User: The target is the DUF3489 domain-containing protein from Rhodobacterales, and the binder is a nanobody. Both chains are numbered sequentially as shown.
Target sequence: MTNTDIQTANGVSATKAVSPKTTRAAQLRQMLTRKSGATIAQIQLAFAWQPHTARAAISSLRKAGAVVERSDTPKGSVYRIVQEDVPQ
Starting nanobody: QVQLQESGGGLVQAGGSLRLSCAASGSIDSLDAMGWYRQAPGKQRELVAHSDSDGYAEYADSVKGRFTISRDNAKNTVYLQMNSLKPEDTAVYYCNAIRFDDSLNAYDYWGQGTQVTVSS

Predicted complex (target, then binder):
């Protein structure tokens, strides 16, 4: 690949993968379902939100029925979705 | 559409107090957060205080200990108690509300602003 081909292939691949299947709500729930949960800072970075906007989004999930726990750590509050055990 | 109506601004001497109120109206469900920003002439709009429905209150460092935000969620109303006012608190104060839809799209609503002037 020479320097003259900087833009040729990259534009095509960017149009397909980005938008399709995962809503922002599903993305936030996925993030909070992890064992480690997420801090406000991590949520801010993932969605390009201000801190109070990130907290408002968590409020919206609770209104939709999610059980979201907050744990206070030295690095800040960590939010995690509590789920019931599912037998295998 | 959500409409925000501020009240309580005015002229006050340094060291004085004011209480701002902001009521939300319109055909909309409960708001996810409400708060206050301010903008002084020639400066960018800055956060003053914000409160979520979980009861967490966030304050700018410059107002901590002097300002207190509170909410009445049943009335979709937010208050800002401003004590020990300083000339540098002079600004237009804007009410802000945030609502998320089921797809987690954020909607910001802004009031018209209320002037607070603190004389020395």
């Amino acid at each position: 690949m020479t320097n003259t081909d900087i833009q040729t292939a990259n534009g095509v691949s960017a149009t397909k993968a980005v938008s399709p299947k995962t809503t922002r709500a599903a993305q936030l729930r996925q993030m909070l379902t992890r064992k480690s949960g997420a801090t406000i800072a991590q949520i801010q970075l993932a969605f390009a939100w201000q801190p109070h906007t990130a907290r408002a989004a968590i409020s919206s999930l609770r209104k939709a029925g999610a059980v979201v726990e907050r744990s206070d750590t030295p690095k800040g509050s960590v939010y995690r979705i509590v789920q019931e055990d599912v037998p295998q | 559409q959500v409409q925000l109506q501020e009240s309580g601004g005015g002229l006050v001497q340094a060291g004085g107090s004011l209480r701002l109120s902001c009521a939300a109206s319109g055909s909309i469900d409960s708001l996810d957060a409400m708060g206050w920003y301010r903008q002084a002439p020639g400066k960018q709009r800055e956060l003053v205080a914000h409160s979520d429905s979980d009861g967490y209150a966030e304050y700018a460092d410059s107002v901590k200990g002097r300002f207190t935000i509170s909410r009445d969620n049943a009335k979709n109303t937010v208050y800002l108690q401003m004590n020990s006012l300083k000339p540098e608190d002079t600004a237009v104060y804007y009410c802000n509300a945030i609502r998320f839809d089921d797809s987690l799209n954020a909607y910001d609503y802004w009031g018209q602003g209320t002037q607070v002037t603190v004389s020395s």
Nothing here was measured in a lab: the structures are computed, and each effect is called from the interface score of a structure prediction model.
Take D32N first. Asp32 is in CDR1, and the mutation keeps its size but removes its charge. What happens?

Model: D32N is predicted to be deleterious, so the starting design remains the baseline. In that design, the binder's Asp32 packs on the target's Ala56 and Ser60, hydrogen-bonds to Ser59 and forms a salt bridge with Lys63, all on helical parts of the target. The mutant has no pose reliable enough to show what Asn32 does instead. A likely reason for the loss is charge: Asn is nearly the same size as Asp but cannot form a salt bridge with Lys63.

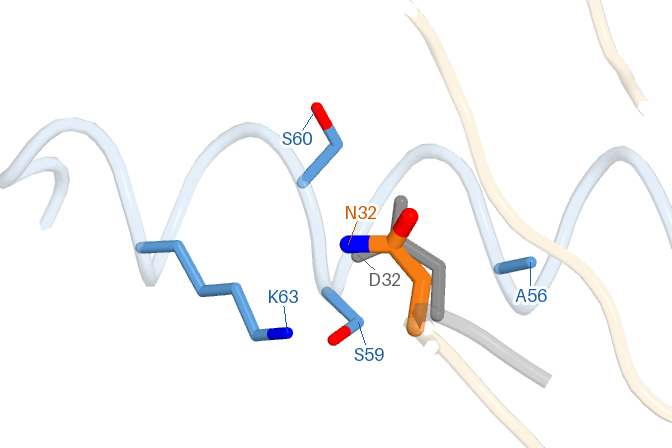
D32N, with the old side chain in gray, the new one in orange and the target's Ala56, Ser59, Ser60 and Lys63 in blue. The close-ups each come from a single predicted structure, whose polar contacts are dashed; the discussion ignores those that don't recur across predictions.

User: Next is the double mutant S53R/E58D, with both positions in CDR2. One mutation brings in a positive charge, and the other shortens an acid. How does the pair do?

Model: The pair is a better predicted binder than the starting design and becomes the new baseline. Before the change, Ser53 hydrogen-bonds to the target's Ser59, while Glu58 only grazes Pro51 and His52. Afterwards, Arg53 sits near Lys63, a like charge that should not help. Asp58, however, now packs on His52 and Arg55 and forms a salt bridge with Arg55. That new charge pairing may explain the gain, but the two mutations arrive together, so this trial cannot say which one matters.

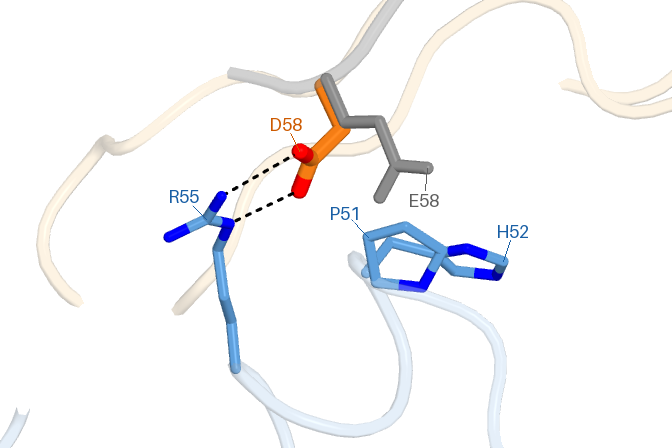
E58D, with the old binder laid onto the new pose and the target's Pro51, His52 and Arg55 drawn.

User: Now L31P, back in CDR1 and right beside Asp32. Does Leu31 do anything at the interface that proline would disturb?

Model: L31P is strongly disfavored by the calculation, and the baseline stays put. Leu31 itself has no lasting contact with the target in the baseline, and neither does Pro31. The damage shows up elsewhere: the pose shifts, and both Leu47 and Asp58 lose their packing on the target's His52. Proline restricts the backbone, so the mutation probably acts by reshaping the loop rather than by removing a contact.

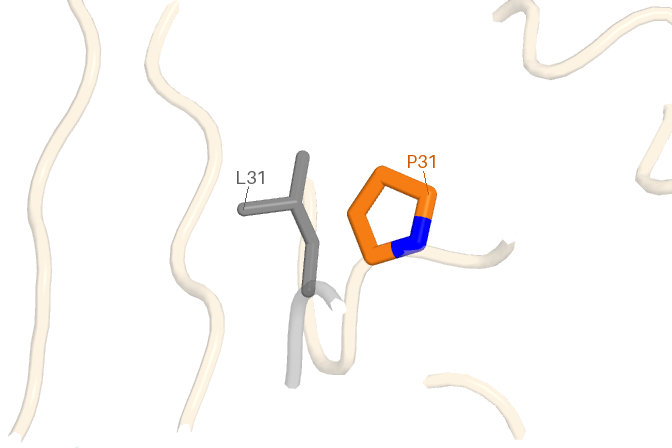
L31P, with no target residue close enough to be drawn.

User: What about A106E, near the end of CDR3? Ala106 is small and has no steady contact with the target, and the mutation makes it a longer, charged residue.

Model: By the score, the mutant is superior, and A106E is carried forward into the baseline. The contacts give little clue as to why. Glu106 makes only glancing contact with the target's Trp49 and Thr53, and Phe100 even loses its packing on Ser60. The benefit is therefore best taken as a prediction without a visible cause.

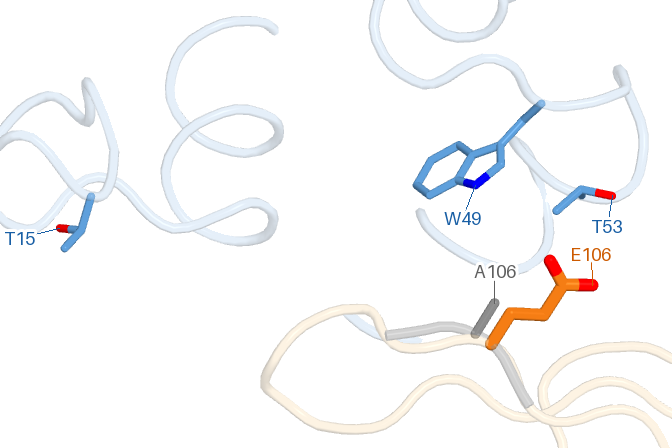
A106E, with the target's Thr15, Trp49 and Thr53 drawn.

User: Then L31P/S103L. Proline returns in CDR1, this time with a CDR3 serine changed to a larger, greasy leucine. Could the second mutation make up for the first?

Model: Not enough, if it does at all: the double mutant is computed to be unfavorable, and the baseline is unchanged. Ser103 barely meets the target's Arg24 beforehand, whereas Leu103 packs on Thr23. Ala33 also gains packing on Ala56, and Pro31 still has no steady contact. The extra packing does not rescue the score. Proline's restricted backbone is a plausible culprit, since L31P alone did badly in the earlier baseline, but S103L has not yet been seen by itself.

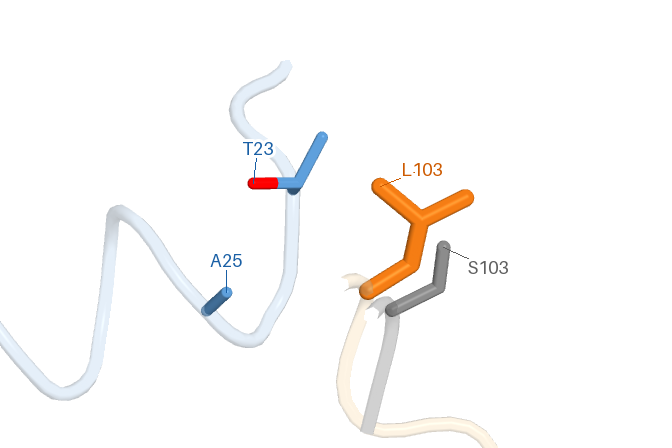
S103L, with the target's Thr23 and Ala25 drawn.

User: L31P also comes paired with D52T. Asp52 is in CDR2, and threonine is a similar size but uncharged. What does this combination do?

Model: This one is a far poorer predicted binder, so it is not kept. In the baseline, Asp52 packs on the target's Arg55. The mutant's pose is too uncertain to assign contacts to either Pro31 or Thr52. Losing an acid beside an arginine could well hurt, and so could the proline, but the two effects cannot be separated here.

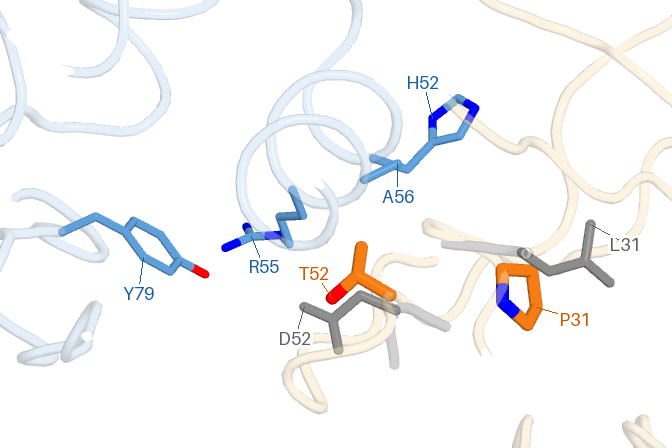
L31P/D52T, laid onto the earlier design's pose with the target's His52, Arg55, Ala56 and Tyr79 drawn.

User: A33G is a much smaller change, removing a single methyl group in CDR1. Does it register?

Model: It is predicted to be neutral, and the baseline is retained. Ala33 only brushes the target's Ala56, and Gly33 does the same. Arg53 picks up some packing on Ser59, with no real change in the score. With so little contact at position 33 to begin with, a lost methyl group probably has little to take away.

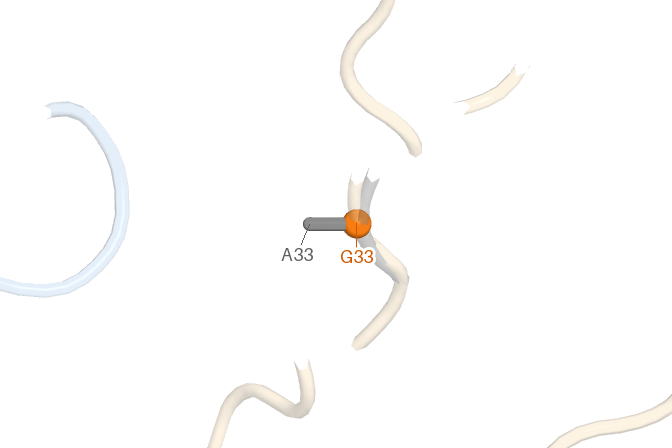
A33G, with the old binder laid onto the new pose and no target residue close enough to be drawn.

User: Next comes D54E in CDR2. The charge is the same, but the side chain is one carbon longer. Asp54 already has a salt bridge with the target's Arg62, so is there anything left to gain?

Model: There is, according to the prediction: D54E is favored by the calculation and joins the baseline. Glu54 keeps the salt bridge with Arg62 and also packs on that residue, which Asp54 did not do. The longer side chain probably covers more of the arginine while keeping the charge pairing. Since this is a single mutation, the predicted gain belongs to it alone.

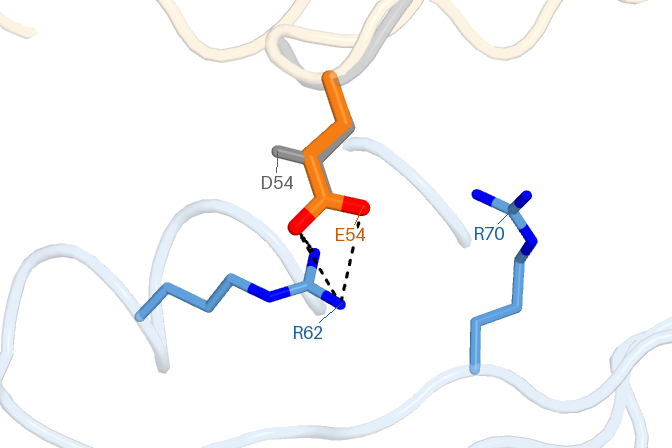
D54E, with the old binder laid onto the new pose and the target's Arg62 and Arg70 drawn.

User: L31P/E54D takes that glutamate back to aspartate and adds the proline again. How does it compare with the new baseline?

Model: The double mutant is inferior by a wide margin, and the baseline stands. Asp54 keeps the salt bridge with Arg62 but loses the packing. Asp32 loses both its hydrogen bond to Ser59 and its packing there. New packing does appear, from Ala33 on Ala56, Phe100 on Ser60 and Ser103 on Thr23, yet it does not compensate. A stiffer CDR1 may be disturbing neighboring Asp32, though the pair leaves each mutation's share open.

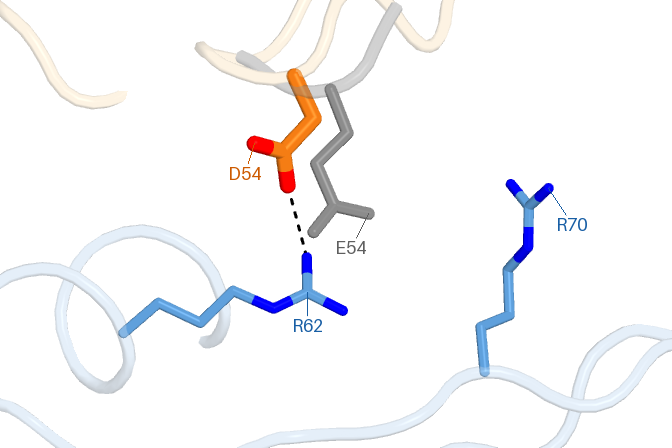
E54D, with the target's Arg62 and Arg70 drawn.

User: S103L can now be judged without the proline. Does the larger CDR3 side chain help by itself?

Model: S103L alone makes no real difference by the score, so it is not carried forward. Ser103 barely touches the target's Arg24 and Ala25; Leu103 touches them just as lightly and adds a faint contact with Thr23. The added greasy surface seems to find too little to pack against. This also makes S103L a less likely source of the harm in its earlier pairing with L31P, although the baseline has changed since then.

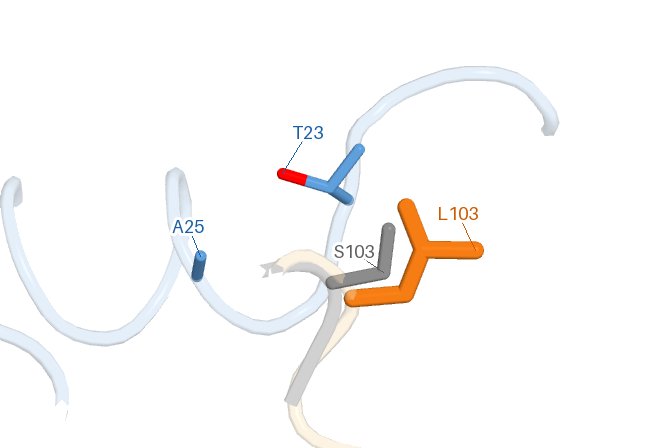
S103L as a single mutation, with the target's Thr23 and Ala25 drawn.

User: And D52T without the proline?

Model: On its own, D52T is predicted to be highly deleterious, and the baseline does not move. Asp52 packs on the target's Arg55, whereas Thr52 packs on Thr53 in a different overall pose. Threonine has no negative charge to offer Arg55, which may be why the original arrangement is not held. The earlier pairing with L31P therefore contained at least one mutation that is harmful by itself in the present baseline.

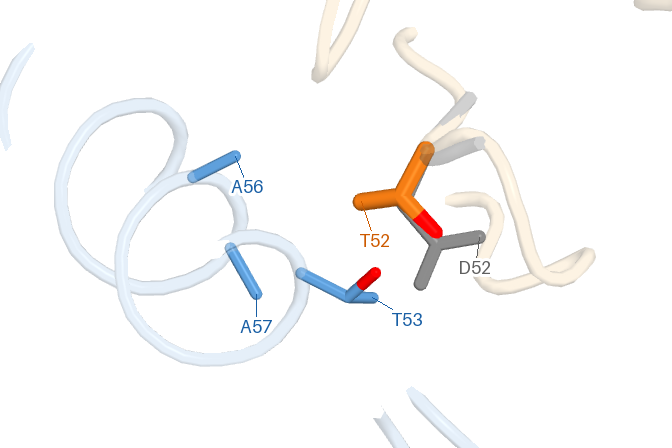
D52T, with the old binder laid onto the new pose and the target's Thr53, Ala56 and Ala57 drawn.

User: D58E lengthens the CDR2 acid that arrived in the second trial. Glutamate worked at position 54, so does it work here?

Model: Here the longer acid is disfavored by the calculation, and Asp58 stays. The contacts do not explain it. Glu58 keeps the salt bridge with the target's Arg55, packs on Pro51 and His52, and its side chain hydrogen-bonds to the backbone of His52. Tyr56 even gains a hydrogen bond to Arg55. What is lost is position 58's packing on Arg55, which seems a small price beside those gains. A contact list that looks richer need not mean a better score.

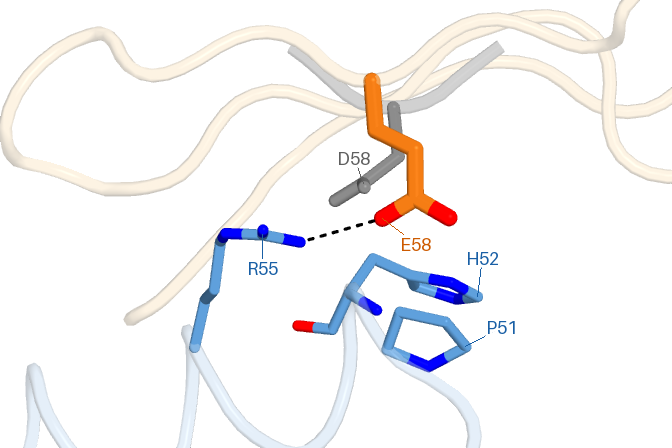
D58E, with the target's Pro51, His52 and Arg55 drawn.

User: R53S reverses the other half of that second trial. Does losing the arginine matter?

Model: The score hardly changes, so R53S is computed to be neutral and the baseline keeps Arg53. Arg53 barely reaches the target's Ser59, while Ser53 hydrogen-bonds to it. An arginine near Lys63 probably has little to gain, and one polar contact in its place changes little. Together with the D58E result, this suggests that E58D brought most of the earlier benefit, though these tests were made in a later baseline.

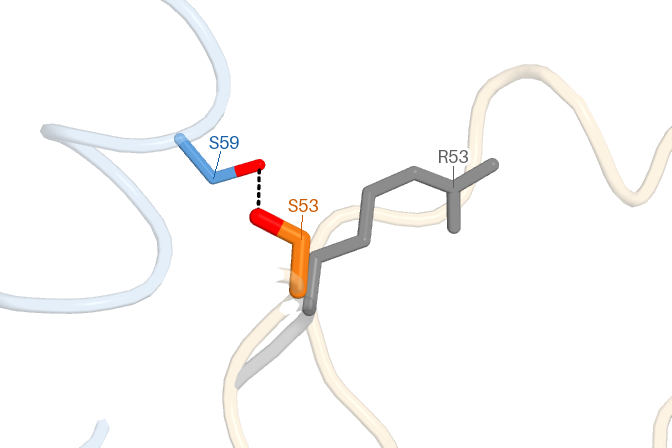
R53S, with the target's Ser59 drawn.

User: D58N keeps the size of Asp58 but removes the charge. Is shape enough?

Model: Apparently not: D58N is a poorer predicted binder, and the baseline is unchanged. Asp58 packs on the target's His52 and Arg55 and has a salt bridge with Arg55. Asn58 still packs on His52 and hydrogen-bonds to Arg55, but the salt bridge is gone. The missing negative charge is the likely reason.

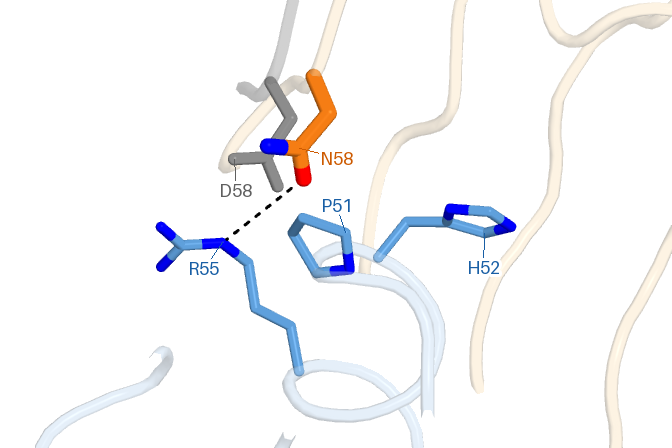
D58N, with the target's Pro51, His52 and Arg55 drawn.

User: F100L swaps the large CDR3 aromatic for a smaller greasy residue. Phe100 touches a good deal of the target, so how much does that cost?

Model: Very little, by this prediction: F100L is neutral, and Phe100 stays in the baseline. Phe100 packs on the target's Trp49, Thr53, Ala56 and Ala57, and its backbone hydrogen-bonds to Lys63. Leu100 packs only on the two alanines. The pose shifts, and contacts from Ser30 and Asp32 are lost, but Ala33 and Ile98 gain packing on His52 and Asp58 gains packing on Pro51. Those gains may offset the losses, so an aromatic ring does not appear essential here.

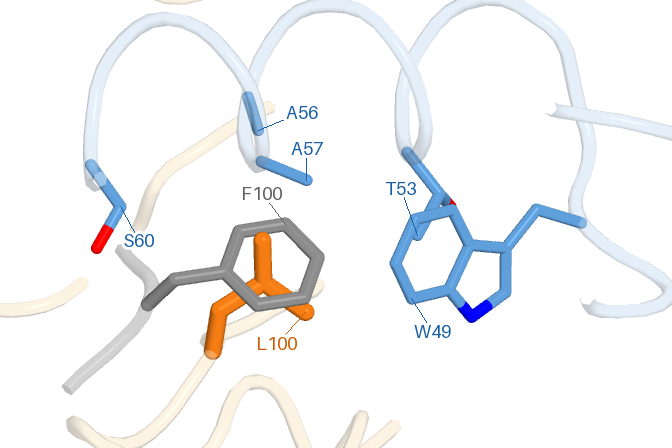
F100L, with the target's Trp49, Thr53, Ala56, Ala57 and Ser60 drawn.

User: Last is D52T/E54D, two neighboring CDR2 positions changed at once. What does the prediction say?

Model: The double mutant is far inferior by the score, and the baseline is kept. Thr52 hydrogen-bonds to and packs on the target's Thr53 instead of packing on Arg55. Asp54 barely touches Gln50 and His52, so the salt bridge with Arg62 is lost. The whole pose is different. Weaker charge pairing with the target's arginines is a reasonable explanation, and D52T alone was already very harmful; what E54D adds is unclear.

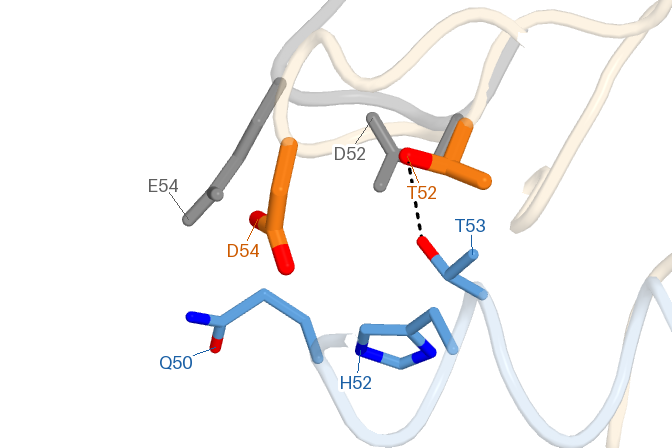
D52T/E54D, with the old binder laid onto the new pose and the target's Gln50, His52 and Thr53 drawn.

User: So which design comes out best overall?

Model: The best is the baseline reached with D54E. It carries S53R, E58D, A106E and D54E, and is a far better predicted binder than the starting design.
Final nanobody: QVQLQESGGGLVQAGGSLRLSCAASGSIDSLDAMGWYRQAPGKQRELVAHSDREGYADYADSVKGRFTISRDNAKNTVYLQMNSLKPEDTAVYYCNAIRFDDSLNEYDYWGQGTQVTVSS

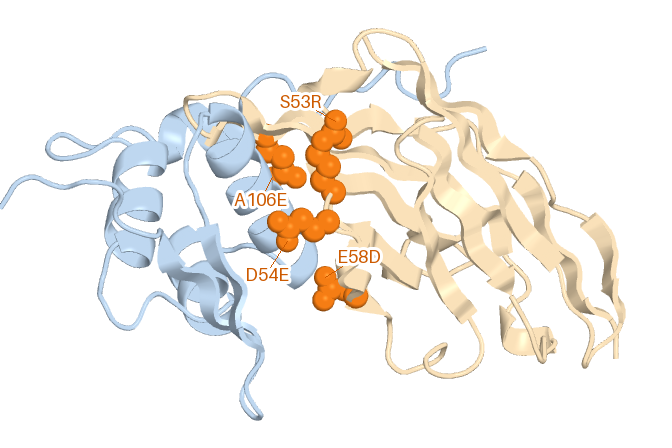
The whole final complex, with the target in pale blue, the binder in pale orange and the side chains that differ from the start as orange spheres.

User: What does this target want from a binder, then?

Model: The predictions favor acids in CDR1 and CDR2, set against a basic, largely helical surface. Asp32 faces Lys63, Asp52 and Asp58 face Arg55, and Glu54 faces Arg62. Length matters as well as charge. Position 58 favors Asp over both Glu and Asn, while position 54 favors Glu over Asp. At 32 and 52, Asp is better than the one uncharged replacement tried at each, Asn and Thr.

Greasy side chains complete the interface. In CDR3, Ile98, Phe100 and Leu104 pack along the target's helices, and Leu can replace Phe100 at no clear cost. Leu47, His50 and Tyr37 meet the target's His52, but none of the three was varied, so their importance is untested.

Positions 33, 53 and 103 look tolerant of the single changes tried. Glu106 is favored for reasons the contacts do not show. The things to avoid are removing the acids that face Arg55 and Lys63, and placing proline at position 31: it was very harmful alone, and every combination containing it also scored worse, though its share there is uncertain.